The target is an HxlR family transcriptional regulator from Methanobacteriaceae: MKKIKDYDDNCPIDDTLKLISKKWVIFIIRDIFLGKKQFSEFLEEKTLSNRVLTDTLKFMEDNDLITKQVFENDIKTEYSLTQKGFNLNKILYNMLEYGINEVNSGNLSEKQKEELLNEYETLFKIND

The starting binder is a nanobody: QVQLVESGGGLVQPGGSLRLSCAASGFTFRAYGMNWVRQPPGKGLEWVSGISSNSKFKVYADSVEGRFTIIRDNDKKMVYLQMTSLKTEDTAVYYCAKDPLIGYLGGGKNLDHEGQGTQVTVSS

A model of the two together, with the target as the first chain:
């Protein structure tokens, strides 16, 4: 019996981090909200290999964040969010808000930042 | 591969109008913000306008605000720039550019353009 298995952390934040601390997990959630559905679409603008994406999608599926549907003739596989995966939307939005307001606002005015963030509220279905 | 094909440029007198088009392919167009940038003769790229993926946020450089309108059609994978009240200072090669996924629209001075661009010349 191993006796070292006790990182004493019953914090729900740690439970969440175990899901989203893999870099690509939160970005794939983002991509699905933006209308991406297929393996090749998730590769866009990312520096990950096909093998890493395969492993990441399997991890997300095993943890009930996404489901996949294989269409007839196995020509197309599409991924969608489960309710558990969808419920990451507020975390994703708050990370974006922090990034825009606190890390790098670009050339936008404060009013333009507010308008952009309102758009992202819609895209991530924050008030649905 | 990302492909962006600009068209609709030409020679026009000051005060005239033009509509530029950009046909996009090779990426999930509906997921990205889009921009117009331009390169005046002998100068570097300068950002002109940006539009969010669902068209609900549009932003313009001060020099073109009120004269230019950016439009997109996600079904046809097209971006347009409607230009009115053109000035000689608007003379440039115009390019459309893909924004990063969830980008800062108008904040990226290093936007990569992929196409050959379309020449706009405003001259009397």
């Amino acid at each position: 019996m191993k006796k070292i298995k006790d990182y004493d952390d019953n914090c729900p934040i740690d439970d969440t981090l175990k899901l989203i601390s893999k870099k690509w997990v939160i970005f794939i959630i983002r991509d699905i909200f933006l209308g991406k559905k297929q393996f090749s679409e998730f590769l866009e603008e990312k520096t990950l290999s096909n093998r890493v994406l395969t492993d990441t999608l399997k991890f997300m599926e095993d943890n009930d964040l996404i489901t996949k549907q294989v269409f007839e003739n196995d020509i197309k596989t599409e991924y969608s969010l489960t309710q558990k995966g969808f419920n990451l939307n507020k975390i994703l939005y708050n990370m974006l808000e922090y990034g825009i307001n606190e890390v790098n606002s670009g050339n936008l005015s404060e009013k333009q930042k507010e308008e952009l963030l309102n758009e992202y509220e819609t895209l991530f279905k924050i008030n649905d | 591969q990302v492909q962006l094909v600009e068209s609709g440029g030409g020679l026009v007198q000051p005060g005239g109008s033009l509509r530029l088009s950009c046909a996009a392919s090779g990426f999930t167009f509906r997921a990205y913000g889009m921009n117009w940038v331009r390169q005046p003769p002998g100068k570097g790229l300068e950002w002109v306008s940006g539009i969010s993926s669902n068209s609900k946020f549009k932003v313009y450089a001060d020099s073109v605000e009120g004269r230019f309108t950016i439009i997109r059609d996600n079904d046809k994978k097209m971006v347009y720039l409607q230009m009115t009240s053109l000035k000689t200072e608007d003379t440039a090669v115009y390019y459309c550019a893909k924004d990063p996924l969830i980008g800062y629209l108008g904040g990226g001075k290093n936007l990569d353009h992929e196409g050959q661009g379309t020449q706009v010349t405003v001259s009397s």

The site has two sides. On one, target R30, L34 and K36 lie near the acidic E41, E44 and E45. On the other, a helix presents E115 and E119 among the hydrophobic L116, Y120 and L123. The nanobody meets them with its three binding loops, CDR1 to CDR3. Numbering is sequential along each chain and follows no antibody scheme. Every structure and outcome here is computed, not measured.

## Round 1: position 30

Which way does binding move with R to V at position 30, in CDR1? It is predicted to deteriorate. Binder R30 hydrogen-bonds to the backbone of target G35, which a valine side chain cannot do. That loss may matter, though the variant cannot be placed reliably. The starting design remains the current lead.

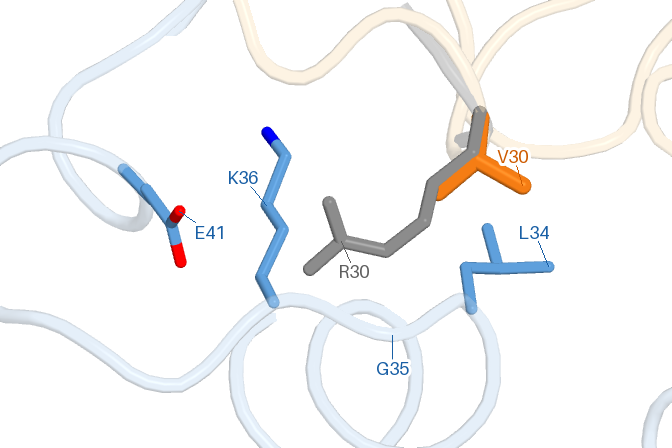
R to V at position 30, laid onto the lead's pose near target G35, with the old side chain gray, the new orange and target residues blue. Dashes in these pictures mark polar contacts in a single prediction; the text counts only contacts that most of the models share.

## Round 2: positions 98 and 107

What would you expect from K to N at position 98 with G to Y at position 107, both in CDR3? Probably no change, by the prediction. The salt bridge from K98 to target E45 disappears, while the tyrosine settles against target L108, Q112 and L116. Loss and gain may cancel, and neither edit is kept.

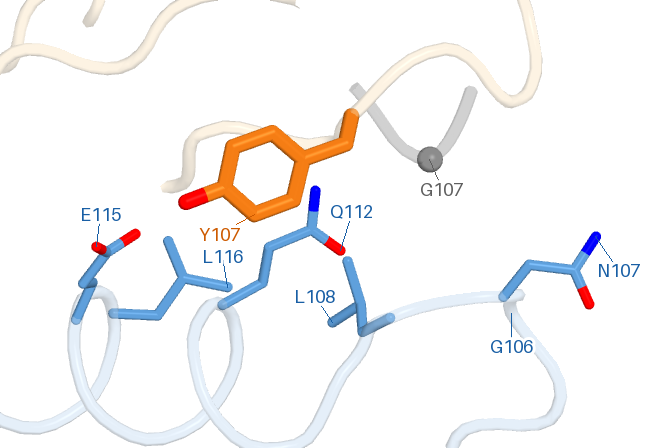
G to Y at position 107, beside target L108, Q112 and L116.

## Round 3: positions 103 and 104

Are G to I at position 103 and Y to L at position 104 harmful or helpful? Neither, as modelled. These CDR3 residues only graze the target before and after. New contacts elsewhere bring no net benefit, so the current lead stands.

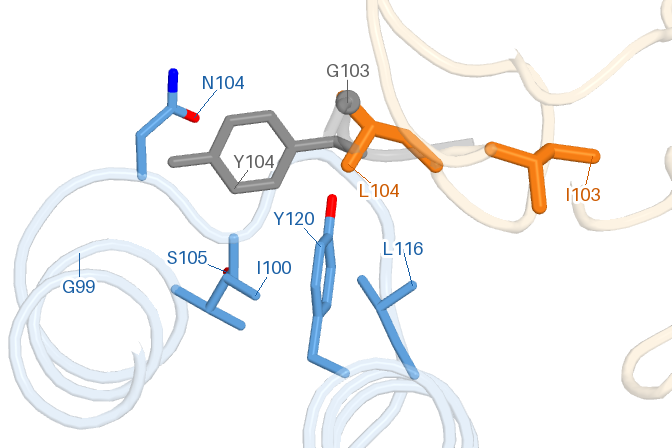
G to I at position 103 and Y to L at position 104, near target I100, L116 and Y120.

## Round 4: positions 27 and 28

Does binding rise or fall with F to H at position 27 and T to N at position 28? Predicted binding falls steeply, and both are dropped. In CDR1, T28 rests against target K36 and E41 and hydrogen-bonds to E44 through side chain and backbone, whereas F27 only brushes E44. Disturbing that network is a plausible cause, but the variant's pose is uncertain and either edit could be responsible.

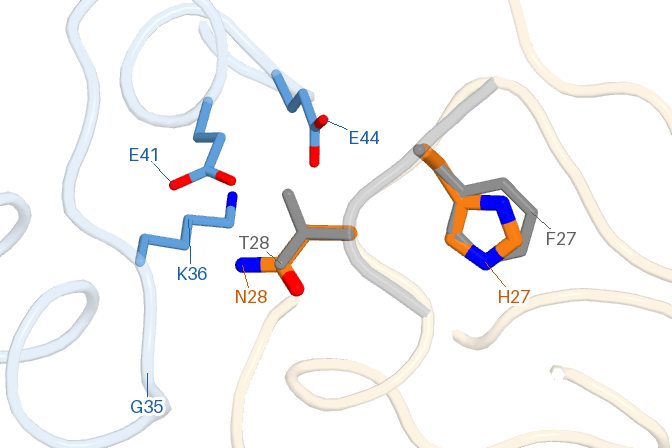
F to H at position 27 and T to N at position 28, laid onto the lead's pose near target K36 and E44.

## Round 5: position 103

What should G to W at position 103 do to binding strength? Next to nothing, the prediction says. Tryptophan lies against target L116 and Y120, which glycine hardly reaches, and binder S52 gains a hydrogen bond to target E119. The contacts do not explain why this earns nothing. Glycine stays.

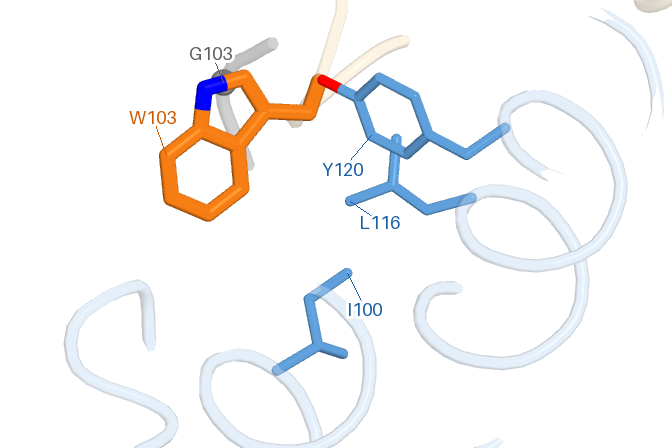
G to W at position 103, beside target L116 and Y120.

## Round 6: positions 28 and 98

Do T to R at position 28 and K to P at position 98 help or harm the complex? They do severe predicted harm and are discarded. The pair removes both the hydroxyl that bonds to target E44 and the charge that pairs with E45. No dependable structure emerges, and we cannot divide the blame.

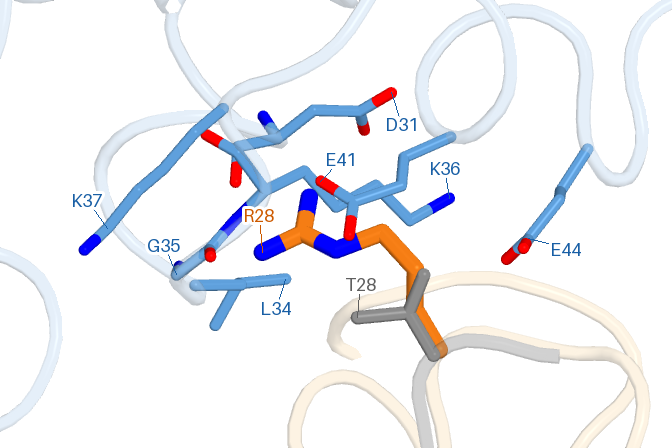
T to R at position 28, laid onto the lead's pose near target K36, E41 and E44.

## Round 7: positions 27 and 54

Where do F to H at position 27 and N to H at position 54 take binding? Sharply downward in the prediction, so neither is kept. N54, in CDR2, touches target L123 in the current lead, while the histidines cannot be confidently located. Since F27 has so little target contact, it may instead support the shape of CDR1, though its edit is not isolated.

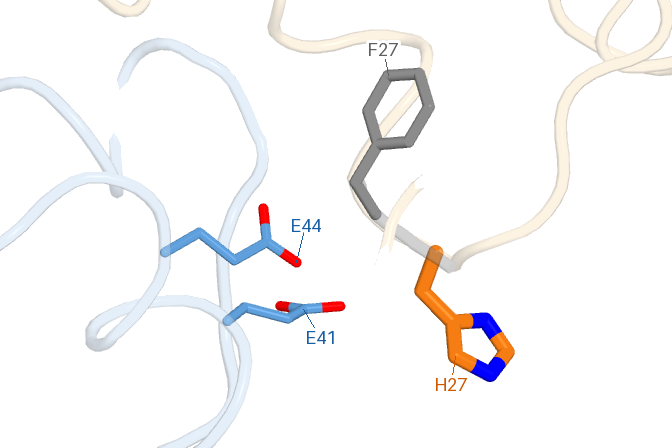
F to H at position 27, laid onto the lead's pose near target E41 and E44.

## Round 8: positions 100 and 112

What do you expect of P to K at position 100 with D to Q at position 112? Stronger binding is predicted, and this becomes the current lead. Neither original CDR3 residue holds a steady contact. Now K100 meets target E45, while binder Q112 still has no steady partner. Hydrogen bonds also form from binder S52 to target E119 and from the binder's I102 backbone to target Y120. Both edits make the nanobody more positive, which may suit this acidic site.

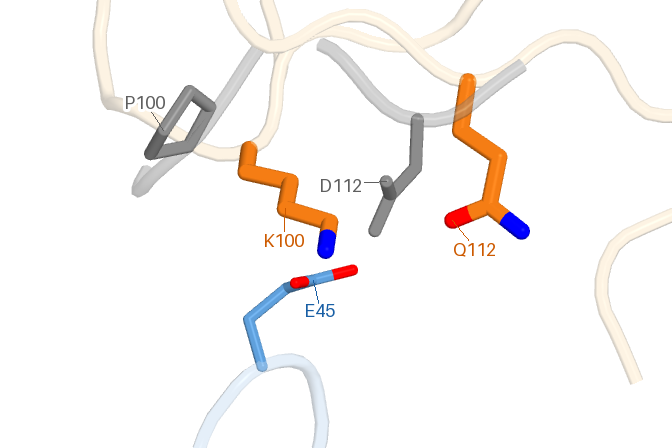
P to K at position 100 and D to Q at position 112, with target E45.

## Round 9: positions 27 and 52

Is F to K at position 27 with S to Y at position 52 helpful or harmful? Very harmful, as computed, and the current lead holds. Little S52 hydrogen-bonds to target E119, where tyrosine may be too bulky, and position 27 again loses its phenyl ring. Without a trustworthy pose, either explanation is tentative.

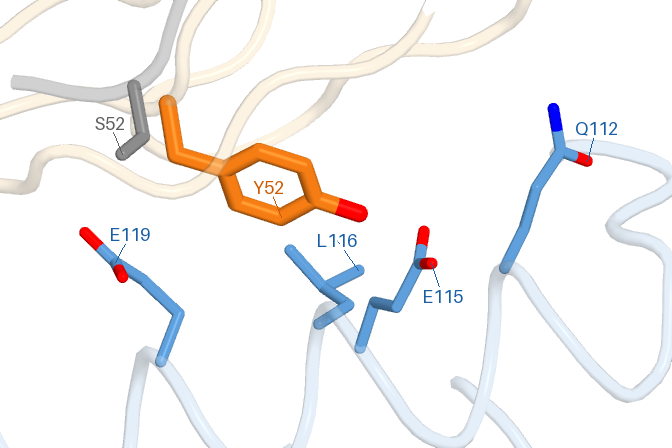
S to Y at position 52, near target E115, L116 and E119.

## Round 10: position 28

In which direction does T to A at position 28 move binding? Modelled binding deteriorates, so threonine stays. Alanine preserves the packing against target K36 and E41 and the backbone bond to E44, but loses the side-chain bond. Hydrogen bonds from binder R30 and I102 go too. The threonine hydroxyl appears to help seat the binder.

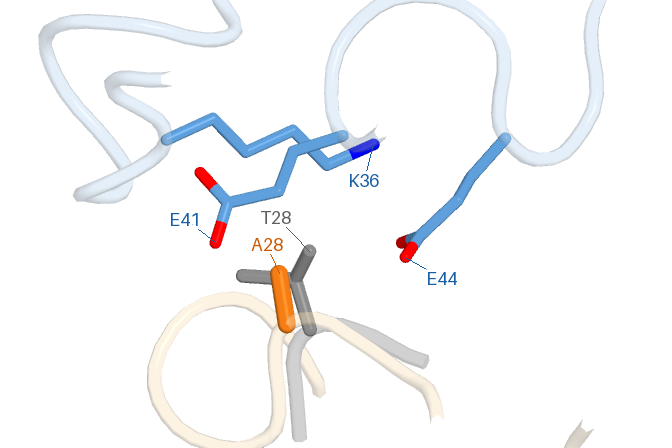
T to A at position 28, beside target K36, E41 and E44.

## Round 11: position 57

What might F to K at position 57, in CDR2, do to binding? It is expected to weaken it greatly, and is not kept. F57 lies against target E115 and E119, so a positive charge looks attractive, yet the variant finds no convincing pose. Perhaps this position needs nonpolar packing, which even the carbon stems of glutamates can offer.

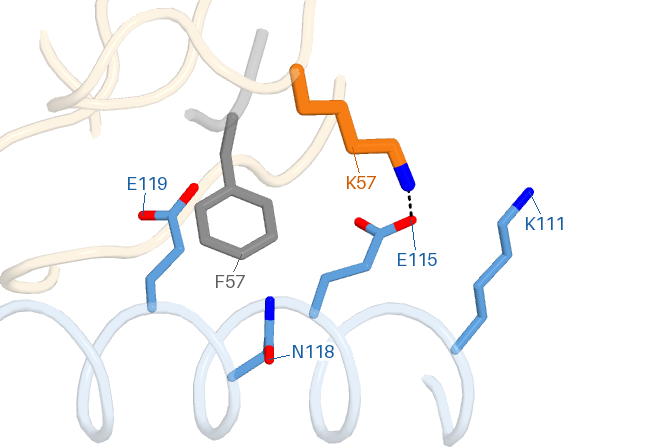
F to K at position 57, near target E115 and E119.

## Round 12: positions 53 and 57

Are S to V at position 53 and F to L at position 57 harmful or helpful? Helpful, as predicted, and both enter the current lead. The pose shifts, with L57 meeting target Q112, E115 and L116. Target E119, formerly against F57 and barely reached by S53, now touches V53 and hydrogen-bonds to the binder backbone at 53, 54 and 56. This closer CDR2 fit seems to outweigh some packing lost by binder T28 and A31.

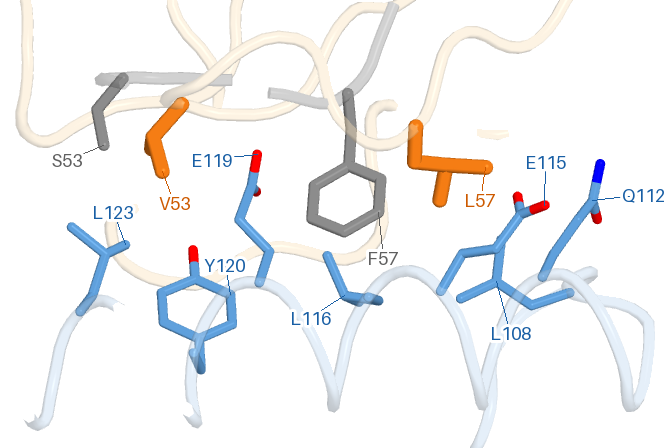
S to V at position 53 and F to L at position 57, along target Q112, L116 and E119.

## Round 13: positions 53 and 98

How does binding change with V to H at position 53 and K to W at position 98? It deteriorates badly in the prediction, and both are set aside. Histidine may crowd target E119 where valine fits, and tryptophan cannot replace the salt bridge to target E45. The pose is too uncertain to confirm either idea.

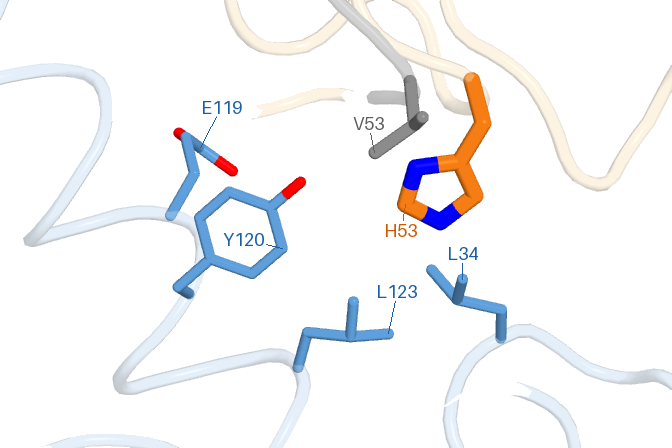
V to H at position 53, near target E119, Y120 and L123.

## Round 14: positions 30 and 102

What would R to S at position 30 and I to L at position 102 do to affinity? Probably nothing, as modelled, and the current lead is unchanged. In CDR3, leucine keeps isoleucine's contacts with target R30, L34, L96 and Y120. Serine gives up the bond to target G35, so losing that bond may not fully explain round 1. Valine's branched, nonpolar shape could also be at fault there.

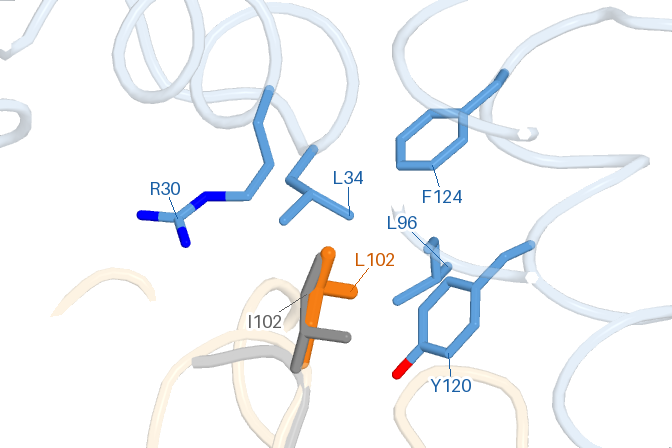
I to L at position 102, among target R30, L34, L96 and Y120.

## Round 15: position 31

Does A to K at position 31 help or hurt? It is predicted to hurt greatly, so alanine remains. A31 just skims target L34 and K36. A lysine here might be repelled by target K36, although no reliable structure shows this.

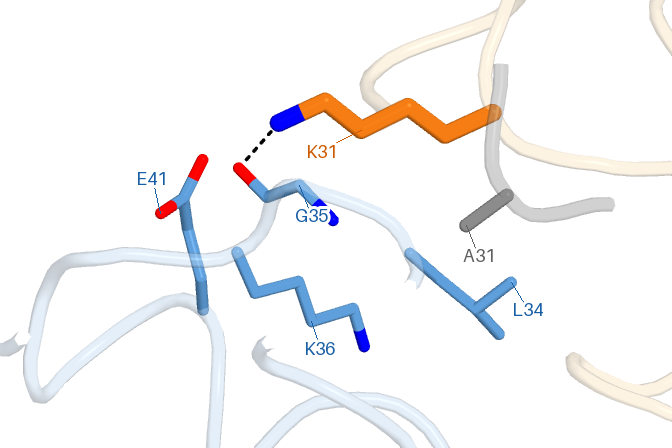
A to K at position 31, near target L34 and K36.

## Round 16: positions 31 and 102

Does binding go up or down with A to W at position 31 and I to F at position 102? Predicted binding goes down, and neither is retained. W31 covers target L34, K36, E41 and E44, while F102 adds target L123 and F124 to isoleucine's contacts. However, binder R30 loses its hydrogen bond to target G35, and target K36 loses its bond to Y32 and its packing with T28. The added bulk may unsettle CDR1.

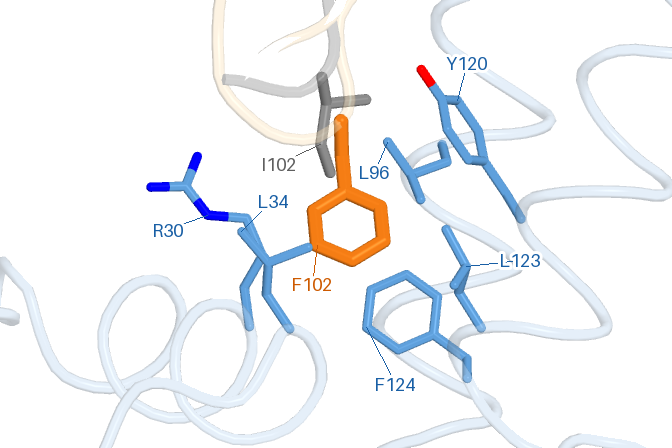
I to F at position 102, among target L34, Y120, L123 and F124.

## Round 17: position 54

What do you expect N to L at position 54 to do? It is predicted to strengthen binding, and joins the current lead. Leucine keeps asparagine's packing and backbone bond with target E119 and also reaches T122 and L123. Binder V53 now touches target L123, and binder K56 hydrogen-bonds to target N118 and T122. A nonpolar side chain seems to suit this stretch of helix, even though binder L101 and I102 lose some packing.

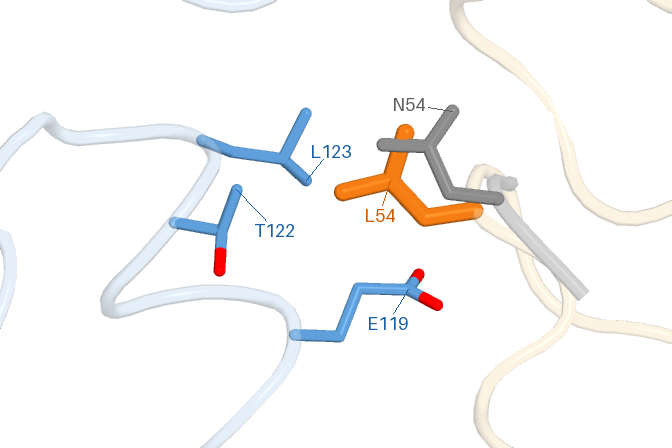
N to L at position 54, beside target E119, T122 and L123.

## What the target wants

The best design overall comes from round 17: QVQLVESGGGLVQPGGSLRLSCAASGFTFRAYGMNWVRQPPGKGLEWVSGISVLSKLKVYADSVEGRFTIIRDNDKKMVYLQMTSLKTEDTAVYYCAKDKLIGYLGGGKNLQHEGQGTQVTVSS

It carries V53, L54, L57, K100 and Q112. Its predicted binding is far better than the starting design's, with moderate confidence in the modelled interface.

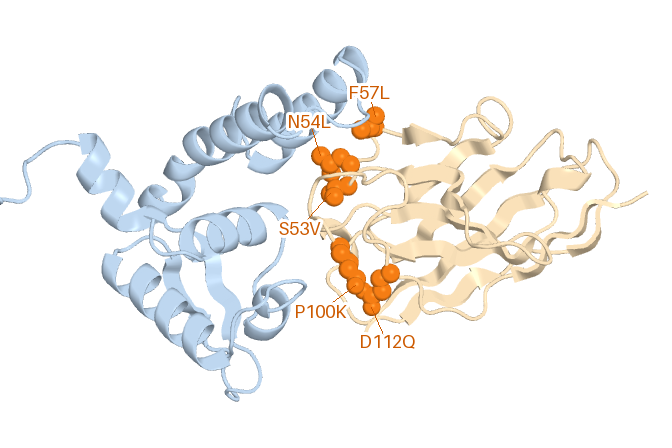
The final complex, with the target pale blue, the binder pale orange and side chains that differ from the start as orange spheres.

Along the target helix, the predictions favor aliphatic side chains at binder positions 53, 54 and 57, with a small S52 and the CDR2 backbone hydrogen-bonding to target E119. Of the retained edits, only leucine at 54 shows its benefit alone. Around target K36, E44 and E45, they favor polar partners: the hydroxyls of T28 and Y32, and lysines at 98 and 100. Binder position 102 appears to accept isoleucine or leucine against target R30 and L34.

The predictions argue against lysine at binder position 31 or 57, alanine at 28 and valine at 30. Less certainly, because the evidence comes from paired edits, they discourage replacing F27 or placing rings at 52 and 53. Extra contact is not enough in itself: the favored designs add packing while keeping the hydrogen bonds of CDR1 in place.